The target is a DNA-binding protein from Thermoproteota.

Target sequence: MPEYEFLRKNADSFYRNAKQLLEQGEYNLAAFNLEQAMQLMLKYLLASRLGEFPRTHSLRRLFREIKDLCPRLWEFYEDNASVVGNVESAYIASRYYPVDFQEVEVREMLSAYEEFLEVLRGCLGNP

Starting minibinder sequence: SLSLEEKIEIERYLEELRRLARKGDVKAFFKVLKELKKRFPKGSKETVHEIAEARDALMEALQ

The two are predicted to dock like this:
Amino acid sequence: MPEYEFLRKNADSFYRNAKQLLEQGEYNLAAFNLEQAMQLMLKYLLASRLGEFPRTHSLRRLFREIKDLCPRLWEFYEDNASVVGNVESAYIASRYYPVDFQEVEVREMLSAYEEFLEVLRGCLGNP
Amino acid sequence: SLSLEEKIEIERYLEELRRLARKGDVKAFFKVLKELKKRFPKGSKETVHEIAEARDALMEALQ
Repeated sequence: MPEYEFLRKNADSFYRNAKQLLEQGEYNLAAFNLEQAMQLMLKYLLASRLGEFPRTHSLRRLFREIKDLCPRLWEFYEDNASVVGNVESAYIASRYYPVDFQEVEVREMLSAYEEFLEVLRGCLGNP
Repeated sequence: SLSLEEKIEIERYLEELRRLARKGDVKAFFKVLKELKKRFPKGSKETVHEIAEARDALMEALQ
């Protein structure tokens, strides 16, 4: 088993949790789980390609580190920067100050995460 | 496109976001960000990179 596979497995667990929480109407918790899923998948890609990952919690900085490794994933970030910013806000909100996310916002985050996964899988299968 | 007056007002919001980020003031930061998006939805999309930089600064201040 690759030494970084736990990042991917944990990210998948957060993604499944987010879907369940969304259907339960727990929008803030769903958004937080989507942020965790995206962060861990980005770190998984970096670890798989470079043998390490930055210690940052910033999704924007993680996407920027990936730019030369996977230009398609940087393109995804640029096309979705506003919704990814909302995902980043969910991390801050979970720790420091409750920001109420609406269902439509979380559904947008979920849709963006699923597109992110498709792009990321392309990078993993086509180094 | 945005008028000069709109660009000036948007820049004032961005400066305030940066200031609040350096202070680690999460509540005020999100209040100002929400107001910026409400008043200038097009301008906030055009400055998404500057907003993201301010959010990064907020996260750094909170560590």

All structures and effects on binding described here are computed predictions, not measurements.

The first step changes phenylalanine 30 to tryptophan in the binder's second helix. The resulting complex is likely tighter than with the starting design. Phe30 lies against the target's Ser89, Ile92 and Val99. The larger indole keeps these neighbors, reaches Ala93 and hydrogen-bonds to the backbone of Tyr97, which a phenyl ring cannot do. These additions seem to outweigh a lost contact between binder Val26 and target Tyr96. This variant becomes the working design.

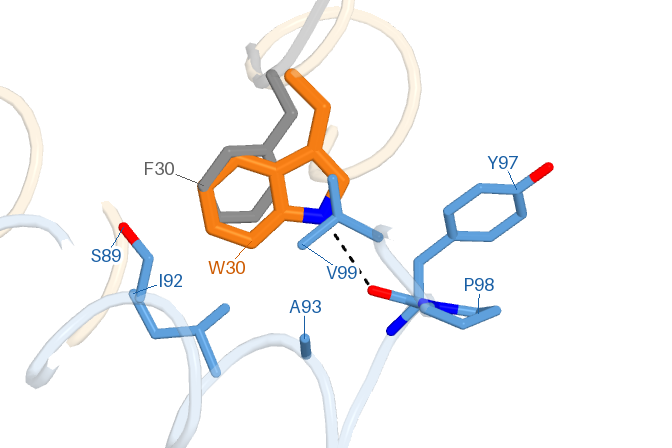
Phenylalanine 30 to tryptophan beside Ser89, Ile92, Ala93, Tyr97 and Val99, with the old side chain gray, the new one orange and target residues blue. Only one of the repeated predictions is pictured each time, with dashes for its possible hydrogen bonds; the text goes by what most predictions agree on, which may be fewer bonds.

Next, the binder is changed by two substitutions, lysine 27 to isoleucine in the second helix and glutamate 60 to aspartate in the third. What follows for predicted binding is severe impairment. Ile27 still meets the target's Tyr97, and Asp60 keeps the salt bridge to target Arg61. Nearby, however, Val26 trades target Tyr97 for Tyr96, and Trp30 leaves Ile92 and Ala93 for Phe101. Displacement of the tryptophan may be the cost, and the pair is dropped.

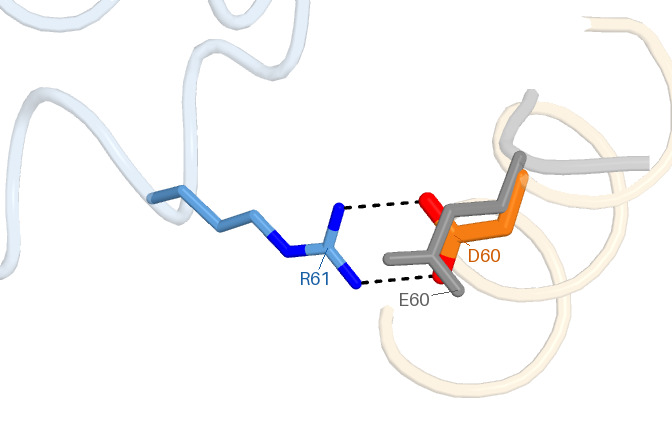
Glutamate 60 to aspartate, with the target's Arg61.

With valine 26 to alanine, in the second helix, the complex is expected to hold far less tightly than with the working design. Val26 rests against the target's Ile92 and Tyr97, and a lone methyl group probably fills that space poorly. The variant cannot be placed reliably on the target, so its contacts are unknown.

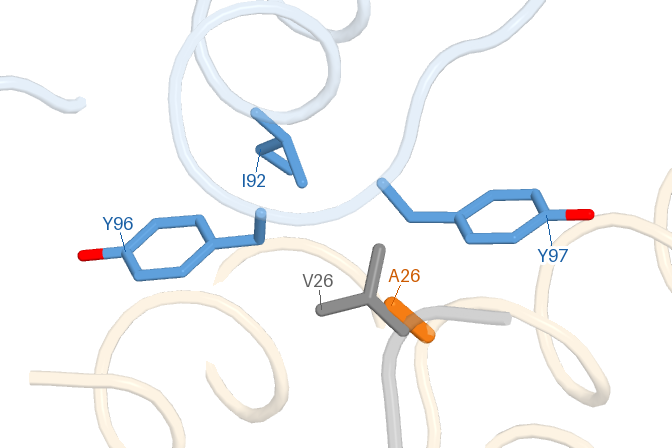
Valine 26 to alanine, with the target's Ile92, Tyr96 and Tyr97.

The complex formed by the binder bearing lysine 27 to tyrosine and methionine 59 to tryptophan is likely much looser. Lys27 lies along the target's Tyr97, while Met59, in the third helix, fits among His57, Ser58, Glu88, Tyr91 and Ile92. Rigid rings may suit these sites less than flexible chains do, but no dependable binding arrangement emerges to show which is at fault.

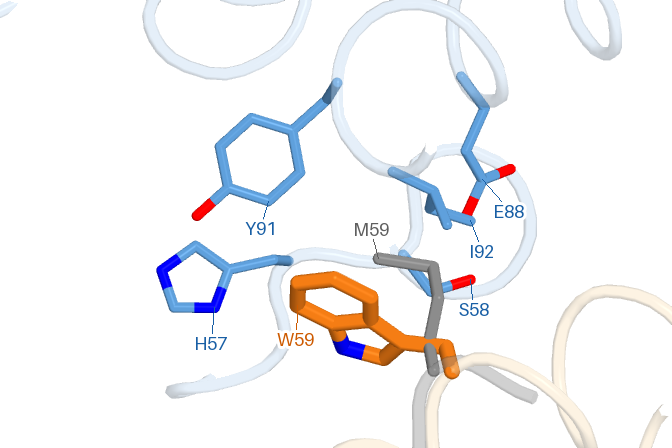
Methionine 59 to tryptophan, with the target's His57, Ser58, Glu88, Tyr91 and Ile92.

The next step combines valine 26 to alanine with tryptophan 30 to phenylalanine. The computed effect is a clear weakening. Ala26 only grazes the target's Tyr96 and Tyr97, and Phe30 gives up Ala93 and the backbone hydrogen bond. Both changes thin the same patch, although the contacts do not explain why the pair does less harm than Ala26 alone.

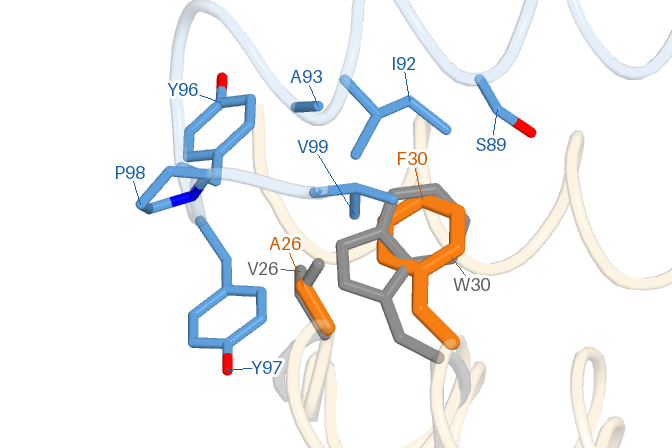
Tryptophan 30 to phenylalanine and valine 26 to alanine, with target residues including Ser89, Ile92, Tyr96, Tyr97 and Val99.

The variant with lysine 34 to arginine and leucine 62 to isoleucine is predicted to bind far less tightly. Lys34, in the second helix, has no lasting partner on the target, whereas Leu62, near the end of the third, leans on target Tyr96. Isoleucine branches closer to the backbone and may meet that ring poorly, but the variant's placement is too uncertain to tell.

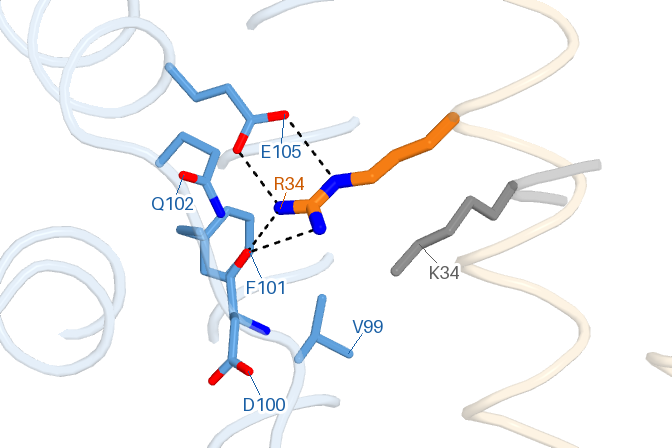
Lysine 34 to arginine, with the target's Val99, Asp100, Phe101, Gln102 and Glu105.

When the third helix carries glutamate 53 to tryptophan and leucine 62 to asparagine, the complex is likely much looser. The substitutions remove the acid that pairs with the target's Arg60 and put a polar amide in place of the hydrocarbon against Tyr96. Either could matter, and the model finds no trustworthy fit.

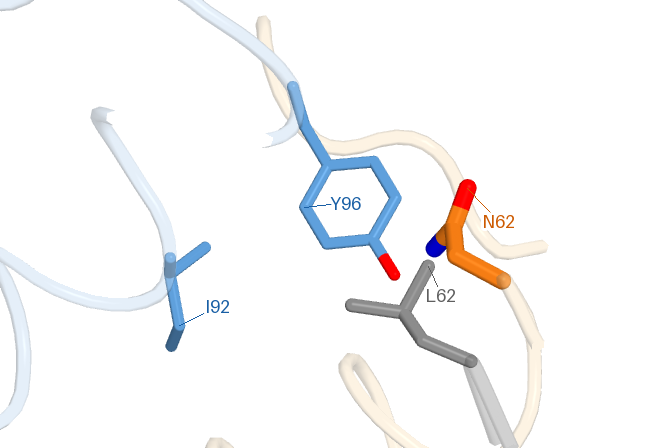
Leucine 62 to asparagine, with the target's Ile92 and Tyr96.

The binder is then changed by lysine 27 to alanine and glutamate 53 to glutamine. Predicted binding falls sharply. Alanine lacks the long chain that lies along the target's Tyr97, and neutral glutamine cannot form a salt bridge with Arg60. With the complex poorly defined, the two effects cannot be separated.

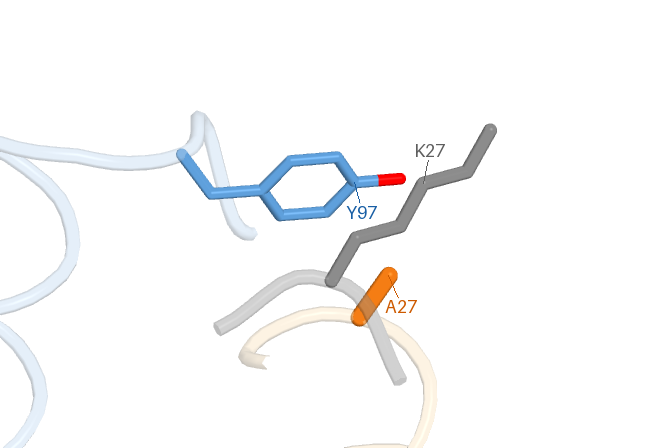
Lysine 27 to alanine, with the target's Tyr97.

Pairing lysine 27 to tyrosine with methionine 59 to histidine gives a variant expected to bind much less tightly. Again its position on the target is unresolved. Histidine is smaller than the tryptophan tried earlier, but may still be unable to follow methionine's path beside the target's Tyr91 and Ile92. Both variants also carry Tyr27, which could account for either result. The working design still differs from the start only by Trp30.

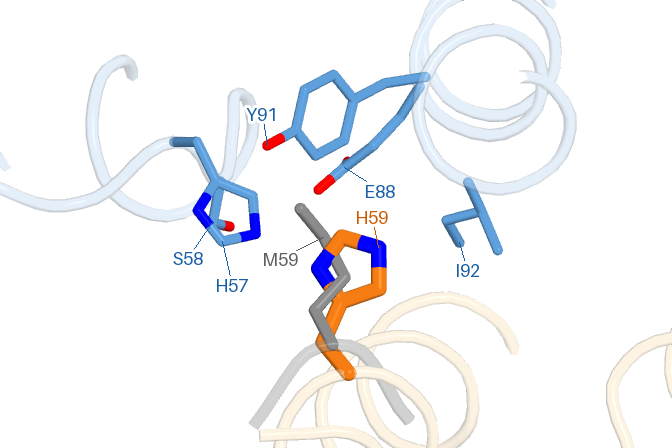
Methionine 59 to histidine, with the target's His57, Ser58, Glu88, Tyr91 and Ile92.

The complex formed by the binder bearing glutamate 53 to arginine and glutamate 60 to aspartate is likely tighter than with the working design. Asp60 keeps the salt bridge to the target's Arg61, and binder Asp56 now also rests against that arginine. Arg53 replaces an attraction to target Arg60 with a nearby like charge, so the contacts explain the gain only in part. The result suggests that the salt bridge from position 53 is dispensable, and that Ile27 was the likelier liability in the earlier Asp60 variant. Both substitutions are carried forward.

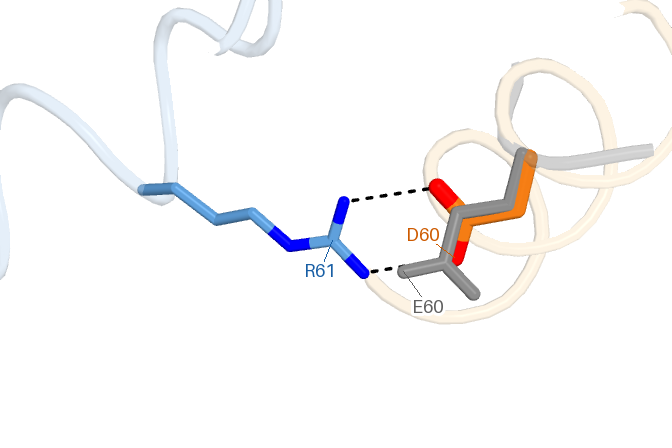
Glutamate 60 to aspartate, with the target's Arg61.

The following step alters the third helix by valine 48 to alanine and leucine 62 to phenylalanine. What follows is a large predicted impairment. Ala48 keeps the target's Ala81 but loses Ser82, and Phe62 still touches Tyr96. Elsewhere, Trp30 loses its backbone hydrogen bond and binder Leu58 parts from target Ile92. The bulkier ring may push this end of the interface out of register, though it is not tested alone.

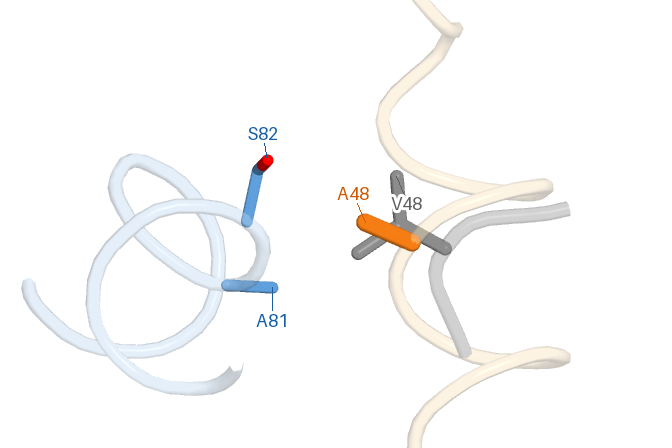
Valine 48 to alanine, with the target's Ala81 and Ser82.

With aspartate 56 to asparagine and leucine 62 to valine, the binder is expected to hold the target far less tightly. Asp56, in the third helix, hydrogen-bonds to the target's Ser58 and forms salt bridges with Arg60 and Arg61, despite the like charge of nearby Glu88. Asparagine forfeits those salt bridges, and valine may fall short of Tyr96. Both explanations are tentative, since no reliable structure results.

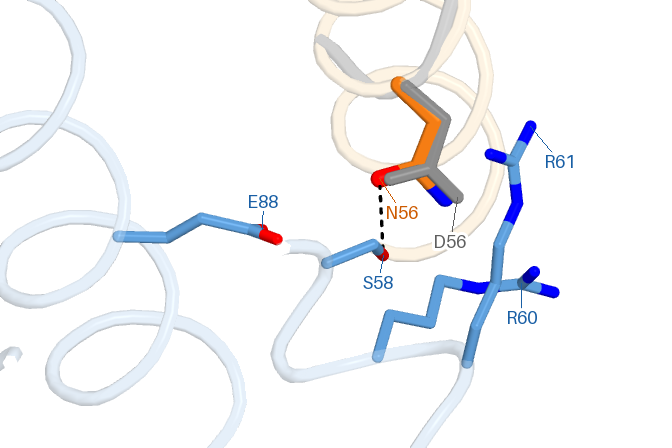
Aspartate 56 to asparagine, with the target's Ser58, Arg60, Arg61 and Glu88.

The complex formed with histidine 49 to leucine, in the third helix, is likely no different in strength. His49 only brushes the target's Tyr77, while leucine settles against it. The added nonpolar contact apparently brings little, and the working design keeps histidine.

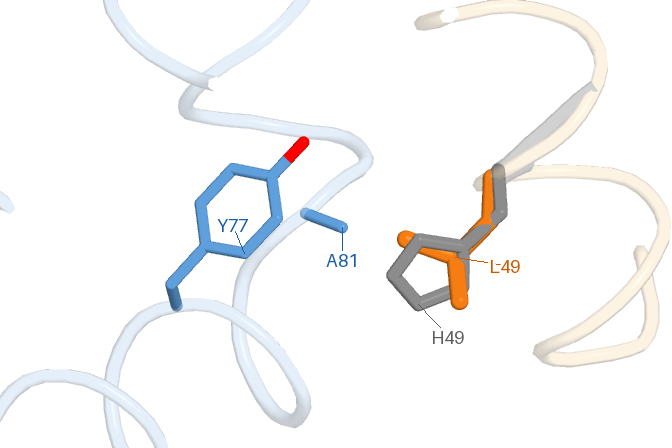
Histidine 49 to leucine, with the target's Tyr77 and Ala81.

The binder is next changed by tryptophan 30 to phenylalanine alone. Modelled binding is clearly impaired. The smaller ring keeps the target's Ser89, Ile92 and Val99 but loses Ala93 and Tyr97, including the backbone hydrogen bond, and Val26 regaining Tyr96 does not compensate. This mirrors the first step, and tryptophan stays.

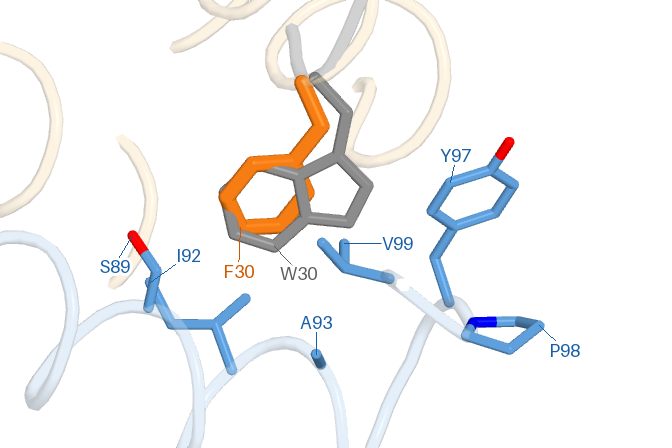
Tryptophan 30 to phenylalanine, with target residues including Ser89, Ile92, Ala93, Tyr97 and Val99.

The variant with valine 48 to alanine and alanine 54 to isoleucine, both in the third helix, is predicted to bind more tightly than the working design. Here Ala48 keeps both Ala81 and Ser82 of the target, while Ile54 makes no persistent contact with it. Binder His49 now lies against target Glu78 and Ala81 and hydrogen-bonds to the backbone of Glu78. A smaller residue at 48 may let the helix settle closer in this setting, or Ile54 may adjust the binder's own packing. Both are kept, and Phe62 now looks the likelier cause of the earlier loss with Ala48.

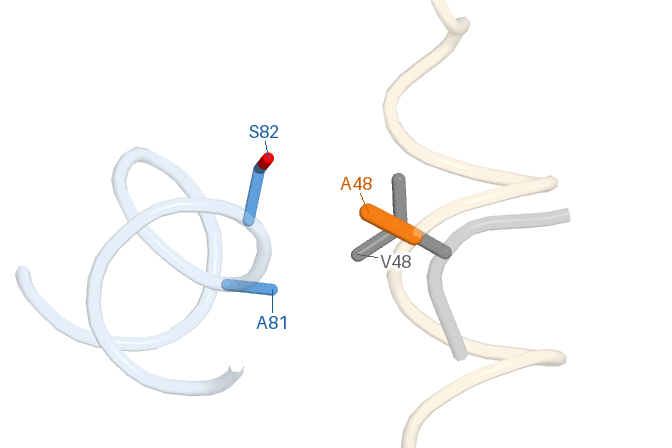
Valine 48 to alanine, with the target's Ala81 and Ser82.

With leucine 17 to methionine, in the first helix, the complex is likely about as tight as with the working design. Neither side chain engages the target, and the two are similar in size and hydrophobicity. Leucine is retained.

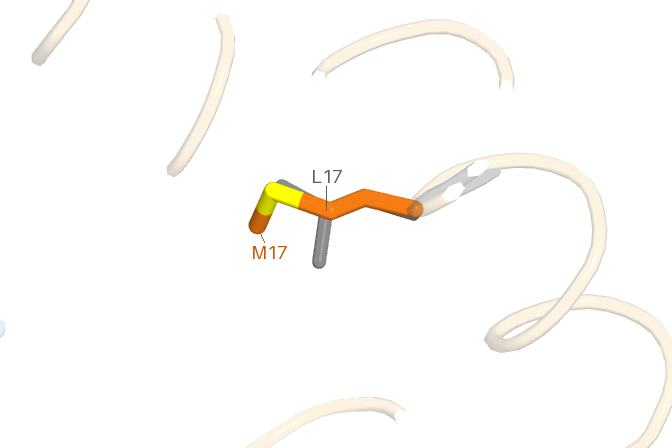
Leucine 17 to methionine, with no target residue close enough to be drawn.

The binder is then changed by tryptophan 30 to phenylalanine and, in the third helix, alanine 52 to glycine. The predicted consequence is clear impairment. Phe30 again loses the target's Ala93 and the hydrogen bond to Tyr97. Gly52 gives up a faint contact with target Tyr77 and may loosen the helix, but the change at 30 could suffice to explain the result.

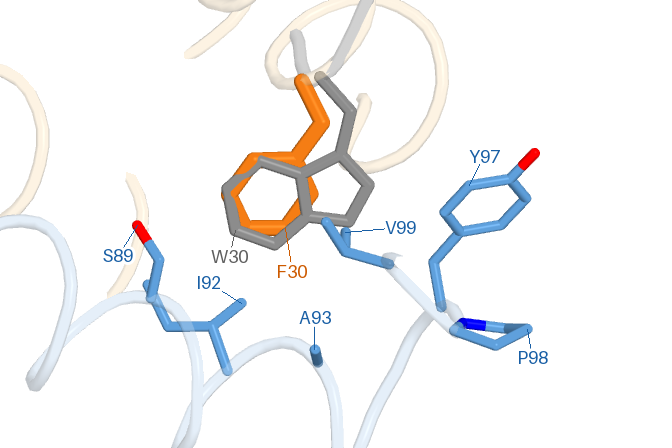
Tryptophan 30 to phenylalanine, with target residues including Ser89, Ile92, Ala93, Tyr97 and Val99.

The best design therefore carries Trp30, Ala48, Arg53, Ile54 and Asp60. It is predicted to bind far better than the starting design, with a confidently modelled interface.

Final sequence: SLSLEEKIEIERYLEELRRLARKGDVKAFWKVLKELKKRFPKGSKETAHEIARIRDALMDALQ

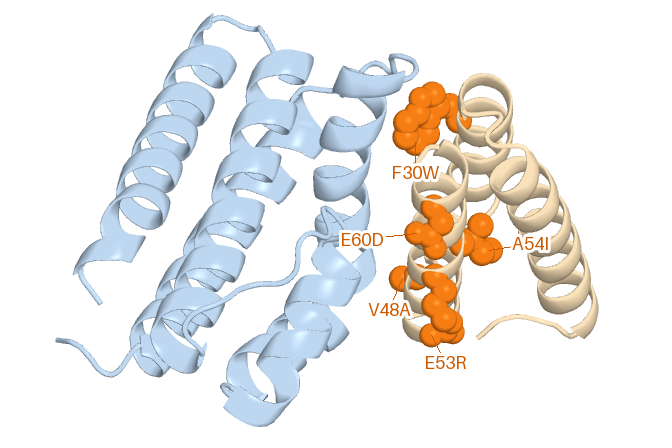
The whole final complex, with the target pale blue, the binder pale orange and side chains that differ from the start as orange spheres.

The predictions favor a binder that covers the target's surface around Ile92, Tyr96, Tyr97 and Val99 with closely fitted side chains. The best-supported choice is tryptophan at binder position 30, which offers both a broad ring and a hydrogen bond donor for the Tyr97 backbone. Valine at 26 is preferred to alanine. Long, flexible Lys27 and Met59, and Leu62 against Tyr96, also appear worth keeping, although their replacements are tested only in pairs.

On the polar side, the favored design sets the binder's acidic Asp56 and Asp60 against the target's Arg60 and Arg61, and its Arg55 against Glu88 and Ser89. Binder Lys37 hydrogen-bonds to target Asn86, Lys45 pairs with Asp79, and a small Ala48 accompanies the bond from His49 to the Glu78 backbone. Position 53 need not be acidic. The predictions argue against shrinking residues 26 or 30 and, less certainly, against rings at 27 or 59, reshaping Leu62 or neutralizing Asp56.